A phenylalanine on a loop of the target, a transcriptional repressor from Criibacterium bergeronii, offers its ring to the binder, a 116-residue nanobody. The helices around it supply leucines and further aromatic rings, edged by charged side chains. All structures here are computer models of the two proteins together, and every binding outcome is a prediction drawn from them, not a measurement.

The target sequence: MDKSEVIGLIKKDKKRLTKAKLLIIDYFEDNTDFVDVNTVCEFIGSFADVTTIYRNLEYLEQIGYLELYMRDDKRWYRKKEDYEAHEHYITCKICGKKELLHFCPFTNLENKDIKDFDVKEHIFELIGICNSCRNNKNEK

The starting nanobody: EVQLVESGGGQVETGGSLRLSCQASGSTSSIEDMAWFRQRPGKEREFVATINWGSGSATYGSSVKGRFTISRDNAKSTVYLQMNSLKPEDTAVYYCYAFWDGAQSWGQGTQVTVSS

The two are predicted to dock like this:
Amino acid sequence: MDKSEVIGLIKKDKKRLTKAKLLIIDYFEDNTDFVDVNTVCEFIGSFADVTTIYRNLEYLEQIGYLELYMRDDKRWYRKKEDYEAHEHYITCKICGKKELLHFCPFTNLENKDIKDFDVKEHIFELIGICNSCRNNKNEK
Amino acid sequence: EVQLVESGGGQVETGGSLRLSCQASGSTSSIEDMAWFRQRPGKEREFVATINWGSGSATYGSSVKGRFTISRDNAKSTVYLQMNSLKPEDTAVYYCYAFWDGAQSWGQGTQVTVSS
């Protein structure tokens, strides 16, 4: 969902386009990683209090602009990915180097094998050891 | 629509001062708030200061309070940021921001560099 689409949805819901909503949308247009609520609060500054920011993040997740991940008793948000536009990575477990995978396993999944569900997202990552770490023999 | 153009950036020594300007054009009568944000090298954009266009009431980020002053000239549709007692950590691109009638506008940014 792009910026113009989410603004259109807010208008269809007869919600005001507040400073907080517009700033949060701009934040997530520029930042694709998961972030916690405190990081968003640092960006917004004094334009909204933490309660208002929390409610706007929930709303944007409910309408499908953001996705929520719950970890370590924290709420983490990012812009919701389109399955056909998202990317998958392989990560080195030693040094953390990331490389882009040039395929998505969901494109090989046939809808006929999944009954009674409308698949909305998938999670796929590879973890390995990059050539630098393997050649240096600095294992552990 | 509101369009924003910043000016006044440059290089200055630690302890020095700069004044940034941002001129608004277009639907300037619809402006409700104007603000400054900045993006330091390798950091995310962050709030600096805001001013209510009607009342002139201003608020500041904690790292700049007491050193920076935001002000406005409604007749010139211009907001200013007076930056005093500058520190190397104030080195950033400074962006002008306006909120107007359910919309927002950003300037292109102006570079401020504070040398040690």

Residues are numbered sequentially along each chain, not by an antibody scheme. At the start, the binder's Ala35, Phe37, Phe47, Thr50 and Tyr97 surround that ring, the target's Phe47, while the binder's CDR3 loop lies along the target's Thr18, Lys19, Leu22 and Leu23. Each round makes substitutions in the working design, the best nanobody so far, and is judged against it.

What happens with tryptophan in place of Gln104, in the binder's CDR3?

The substitution is predicted to diminish binding sharply, and it is dropped. Glutamine rests on the target's Leu22 and hydrogen-bonds to that residue's backbone and to Asp26. With tryptophan, the model finds no reliable arrangement of the complex. A bulky, rigid ring is probably a poor stand-in for a flexible polar side chain here.

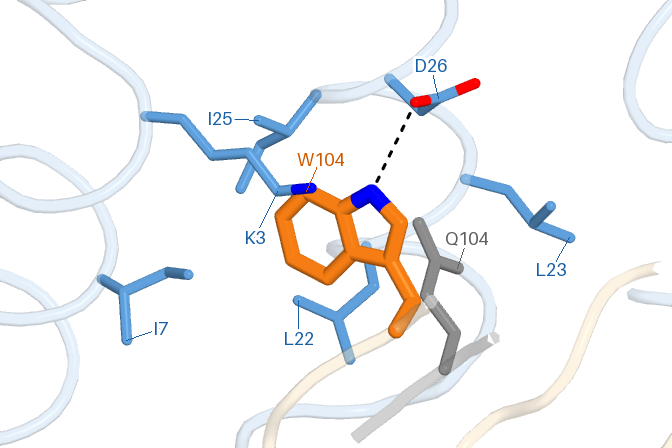
Tryptophan in place of Gln104 near the target's Leu22 and Asp26, with the old side chain gray, the new one orange and target residues blue. Here and below, any dashes link polar atoms that lie close in one sampled model; some don't hold up in repeat predictions, and the text doesn't count them.

How does arginine fare in place of Tyr97, also in CDR3?

It is predicted to diminish binding, so tyrosine stays. The tyrosine ring lies against the target's Leu23 and Phe47, whereas the arginine variant cannot be placed with confidence. Bringing a charge onto this hydrophobic patch is the likely cost.

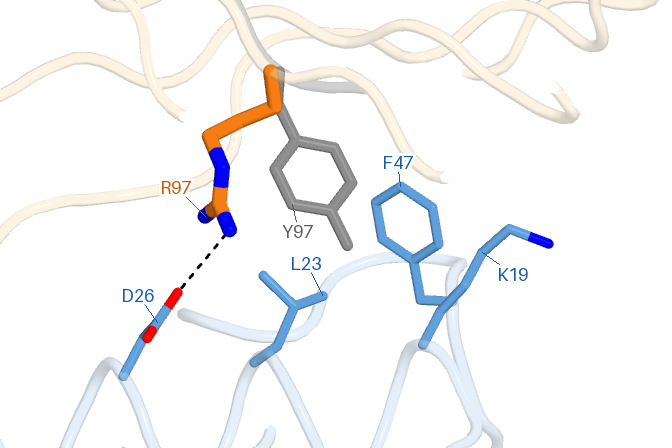
Arginine in place of Tyr97, with the target's Lys19, Leu23 and Phe47.

And tryptophan in place of Ala35, in CDR1?

A large loss of binding is predicted, and alanine is kept. Its methyl group touches the target's Phe47, and the tryptophan version yields no dependable complex. Alanine may suit this spot because it leaves room for the target's ring.

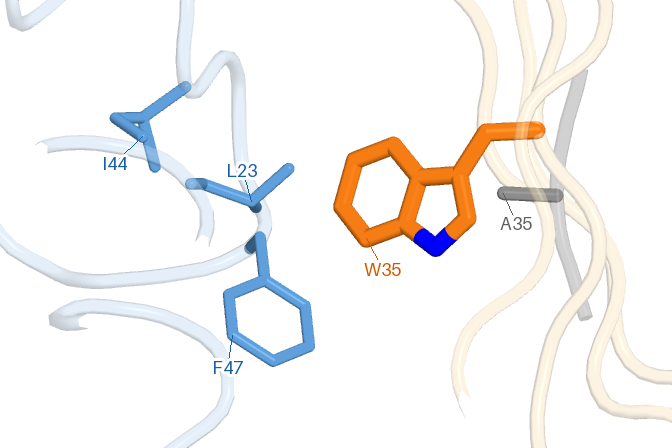
Tryptophan in place of Ala35, with the target's Leu23, Ile44 and Phe47.

What does valine do in place of Thr50, in CDR2?

Predicted binding is essentially unchanged, and the working design keeps threonine. These similarly shaped side chains both sit against the target's Phe47, suggesting that the hydroxyl matters little. Elsewhere, the binder's Asp33 and Phe99 lose their packing against the target's Lys19 and Thr18, respectively.

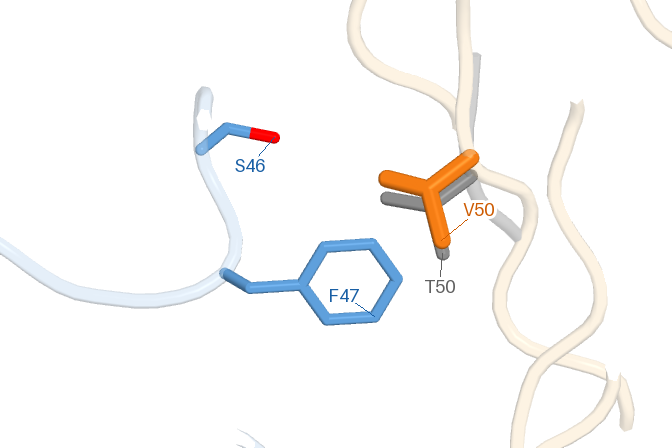
Valine in place of Thr50, with the target's Ser46 and Phe47.

What if valine in place of Thr50 comes with tyrosine in place of Phe99, in CDR3?

The pair is predicted to boost binding, and both enter the working design. Tyrosine keeps the old ring's contacts with the target's Thr18, Lys19 and Leu22, and adds hydrogen bonds to Arg16 and the backbone of Leu17. Valine still touches the target's Phe47, and since it changed little alone, the new hydroxyl probably explains the gain. Other contacts shift too: the binder's Glu32 forms a salt bridge with the target's Arg16, while the binder's Thr59 loses its hydrogen bond to the target's Ser46.

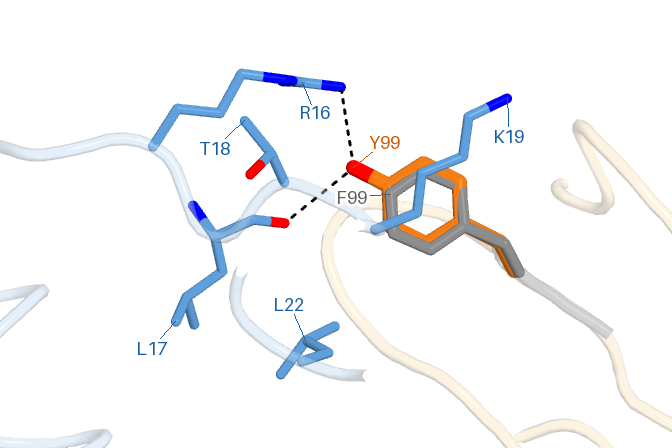
Tyrosine in place of Phe99, with the target's Arg16, Leu17, Thr18, Lys19 and Leu22.

What comes of arginine in place of Gln104?

This substitution is predicted to boost binding and is carried forward. Arginine gives up glutamine's hydrogen bond to the backbone of the target's Leu22, but still lies against that residue and now forms a salt bridge with Asp26. The charge pairing appears to outweigh the nearness of the target's positive Lys3. The binder's Thr59 also regains its bond to the target's Ser46, while the binder's Arg45 loses a salt bridge to the target's Asp30.

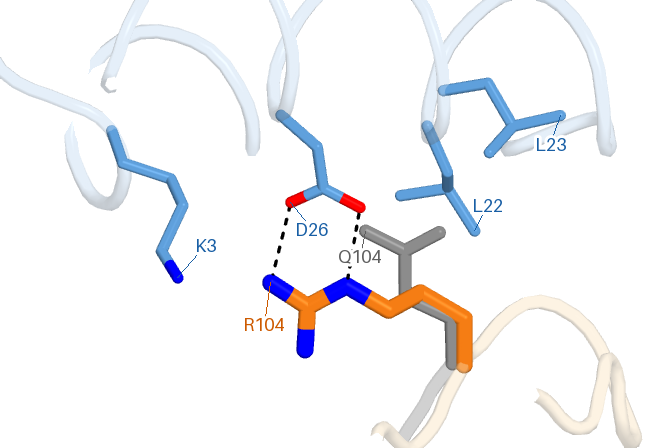
Arginine in place of Gln104, with the target's Lys3, Leu22 and Asp26.

How about phenylalanine in place of Tyr97 with isoleucine in place of Gly102, both in CDR3?

Together they are predicted to diminish binding greatly, and neither is kept. Phenylalanine preserves the contacts with the target's Leu23 and Phe47, and isoleucine leans on the target's Leu17, which glycine only grazed. However, the binder's Tyr99 and Thr59 lose their hydrogen bonds to the target's Leu17 backbone and Ser46. Those losses may contribute, but the two substitutions' effects cannot be separated.

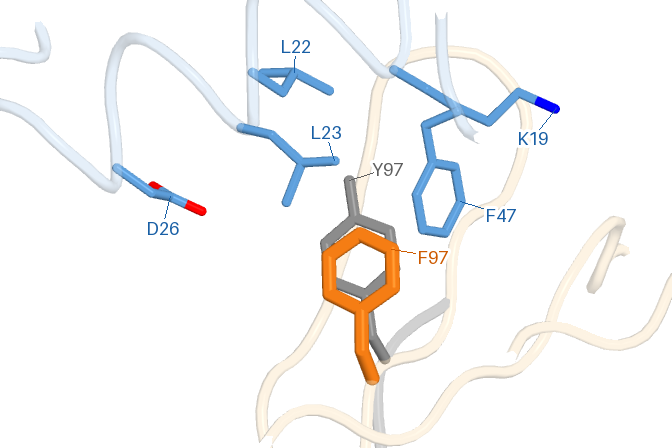
Phenylalanine in place of Tyr97, with the target's Leu23 and Phe47.

What follows from asparagine in place of Tyr99 and tyrosine in place of Ala103?

The prediction is a steep fall in binding, so both are discarded. Tyr99 spans the target's Thr18, Lys19 and Leu22, while Ala103 just brushes Leu22. The variant has no trustworthy placement on the target. Losing one ring, crowding in another, or both could be responsible.

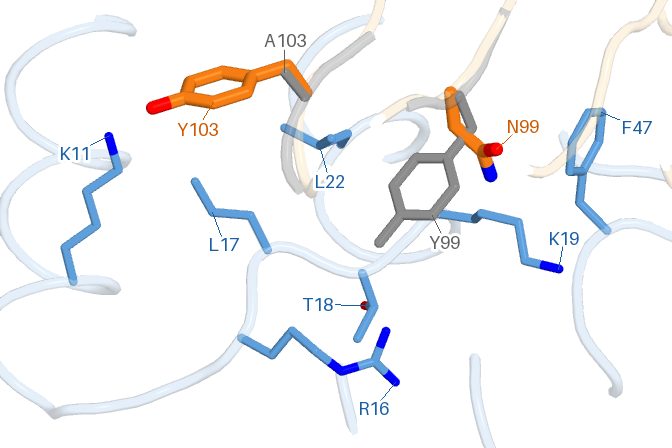
Asparagine in place of Tyr99 and tyrosine in place of Ala103, laid onto the earlier design's pose near the target's Leu17, Lys19 and Leu22.

What about threonine in place of Val50 and asparagine in place of Gly54, both in CDR2?

Predicted binding stays about level, and the working design stands. Threonine meets the target's Phe47 as valine does, and neither glycine nor asparagine at position 54 makes lasting contact with the target.

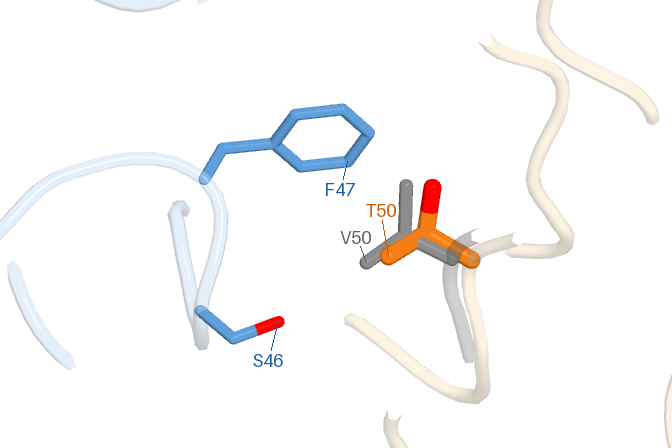
Threonine in place of Val50, with the target's Ser46 and Phe47.

What is the effect of glycine in place of Tyr99?

It is predicted to diminish binding severely and is set aside. Glycine has no side chain to cover the target's Thr18, Lys19 and Leu22 or to reach the Leu17 backbone, and the modeled complex becomes uncertain. Made alone, this substitution points to the tyrosine as a major anchor.

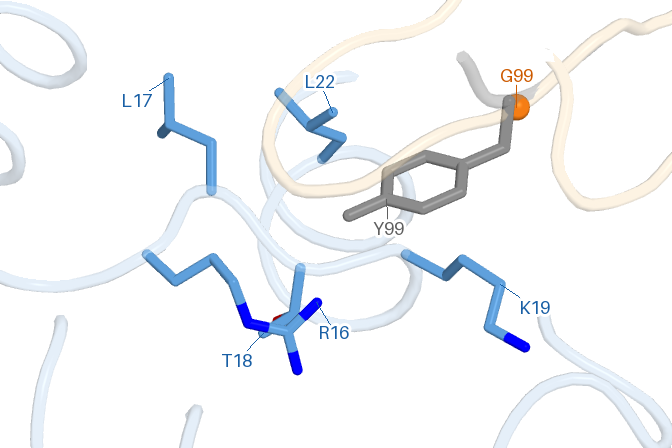
Glycine in place of Tyr99, laid onto the earlier design's pose near the target's Leu17, Thr18, Lys19 and Leu22.

How does the binder respond to glutamate in place of Gly102?

Glutamate is predicted to boost binding, and it joins the working design. Where glycine hardly reached the target's Leu17 and Leu22, glutamate lies along Arg16, forms a salt bridge with it and hydrogen-bonds to the Leu17 backbone. An acid seems well matched to this positively charged loop.

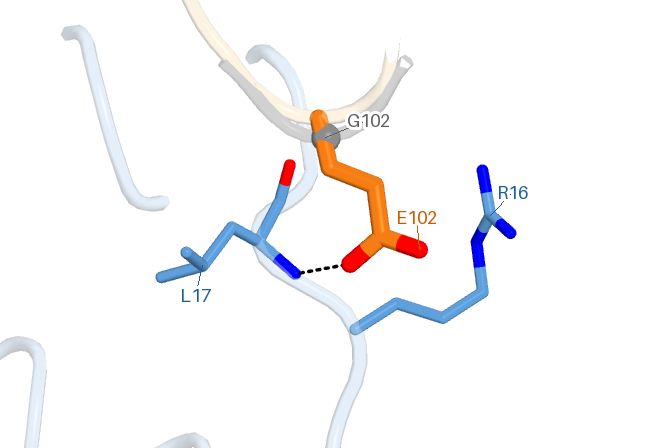
Glutamate in place of Gly102, with the target's Arg16 and Leu17.

What results from threonine in place of Val50 together with arginine in place of Tyr97?

Binding is predicted to drop heavily, and neither substitution is adopted. Both original residues touch the target's Phe47, with Tyr97 also on Leu23, and the variant settles into no convincing complex. Arginine is the likelier cause, since it was unfavorable alone and exchanging threonine and valine has made little difference.

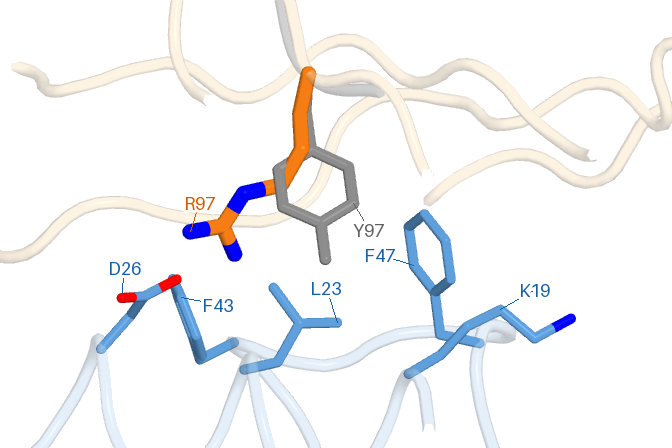
Arginine in place of Tyr97, laid onto the earlier design's pose near the target's Leu23, Phe43 and Phe47.

And with tryptophan in place of Tyr99?

The larger ring is predicted to diminish binding greatly, so tyrosine remains. Tryptophan touches only the target's Lys19, giving up Thr18, Leu22 and the hydrogen bond to the Leu17 backbone. The binder's Thr59 also loses its bond to the target's Ser46. The site apparently selects for the shape of a six-membered ring, beyond aromatic character alone.

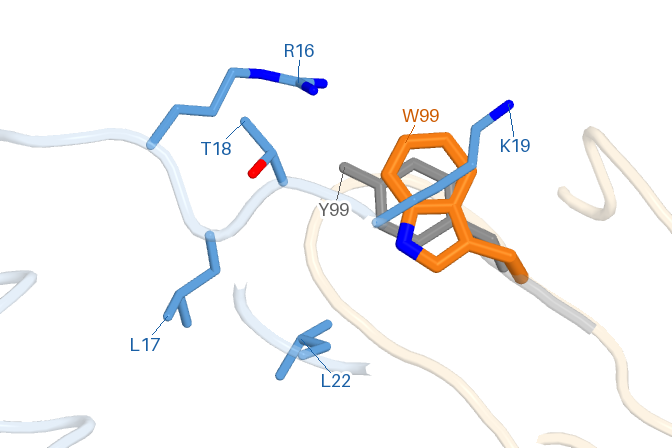
Tryptophan in place of Tyr99, with the target's Leu17, Thr18, Lys19 and Leu22.

What does glutamate do in place of Tyr97?

Predicted binding falls far, and the substitution is rejected. With the ring gone from the target's Leu23 and Phe47, no reliable complex emerges. As arginine also fared poorly, this patch seems to disfavor charge of either sign.

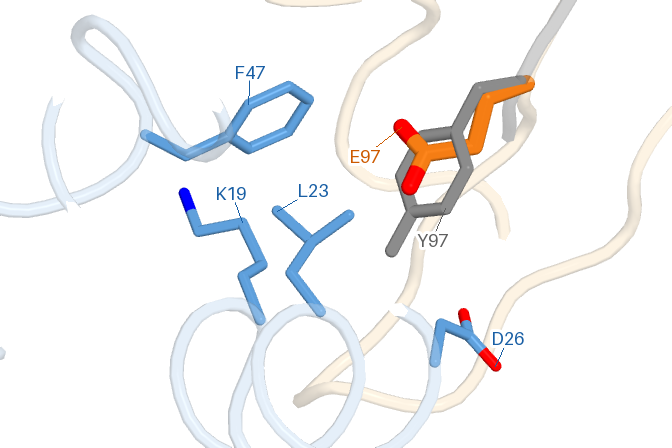
Glutamate in place of Tyr97, laid onto the earlier design's pose near the target's Leu23, Asp26 and Phe47.

What happens with glutamate in place of Asp33, in CDR1, and leucine in place of Arg104?

This combination is predicted to diminish binding sharply and is left behind. Glutamate keeps aspartate's salt bridge to the target's Lys19 and adds packing against it. Leucine touches the target's Leu22 and Leu23 but cannot pair with Asp26, and the binder's Thr59 loses its bond to the target's Ser46. The missing Asp26 salt bridge is a plausible cause, though neither substitution is tested alone.

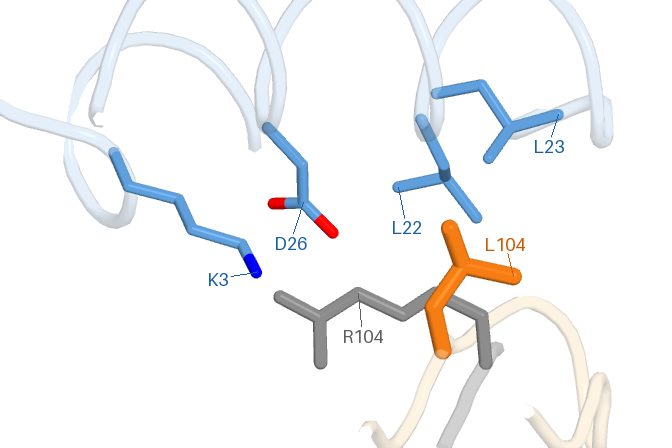
Leucine in place of Arg104, with the target's Leu22, Leu23 and Asp26.

How does tyrosine fare in place of Glu102?

It is predicted to diminish binding, and glutamate stays. Tyrosine rests against the target's Arg16 and Leu17 but makes neither the salt bridge nor the backbone hydrogen bond. Packing alone seems not to replace those polar contacts.

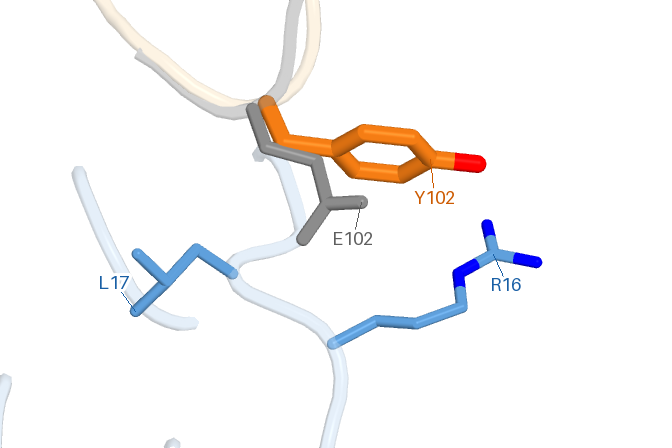
Tyrosine in place of Glu102, with the target's Arg16 and Leu17.

The best design overall carries Val50, Tyr99, Glu102 and Arg104. It is predicted to bind far better than the starting nanobody, and its interface is modeled with confidence.

Its sequence: EVQLVESGGGQVETGGSLRLSCQASGSTSSIEDMAWFRQRPGKEREFVAVINWGSGSATYGSSVKGRFTISRDNAKSTVYLQMNSLKPEDTAVYYCYAYWDEARSWGQGTQVTVSS

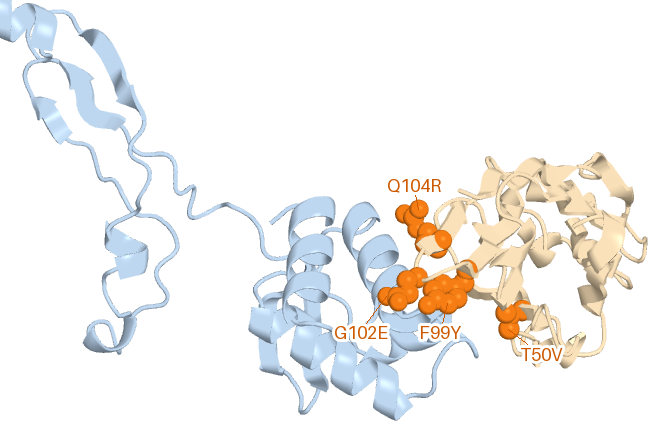
The whole final complex, with the target pale blue, the binder pale orange and side chains that differ from the start as orange spheres.

So what does this target want from a binder?

The predictions favor a hydrophobic center with matched charges at its rim. Against the target's Leu23, Phe43 and Phe47, that means tyrosine at binder position 97, small alanine at 35, and either valine or threonine at 50. The binder's framework residues Phe37, Phe47 and Trp106 complete this surface, though they are never varied. Position 99 favors tyrosine, which covers the target's Thr18, Lys19 and Leu22 and bonds to the Leu17 backbone. At the rim, the models prefer the binder's Glu102 facing the target's Arg16 and its Arg104 facing the target's Asp26, with Asp33 still paired to the target's Lys19.

The predictions argue against charge at binder position 97, tryptophan at 35, 99 or 104, stripping the ring from 99, and trading the salt bridges at 102 and 104 for packing alone.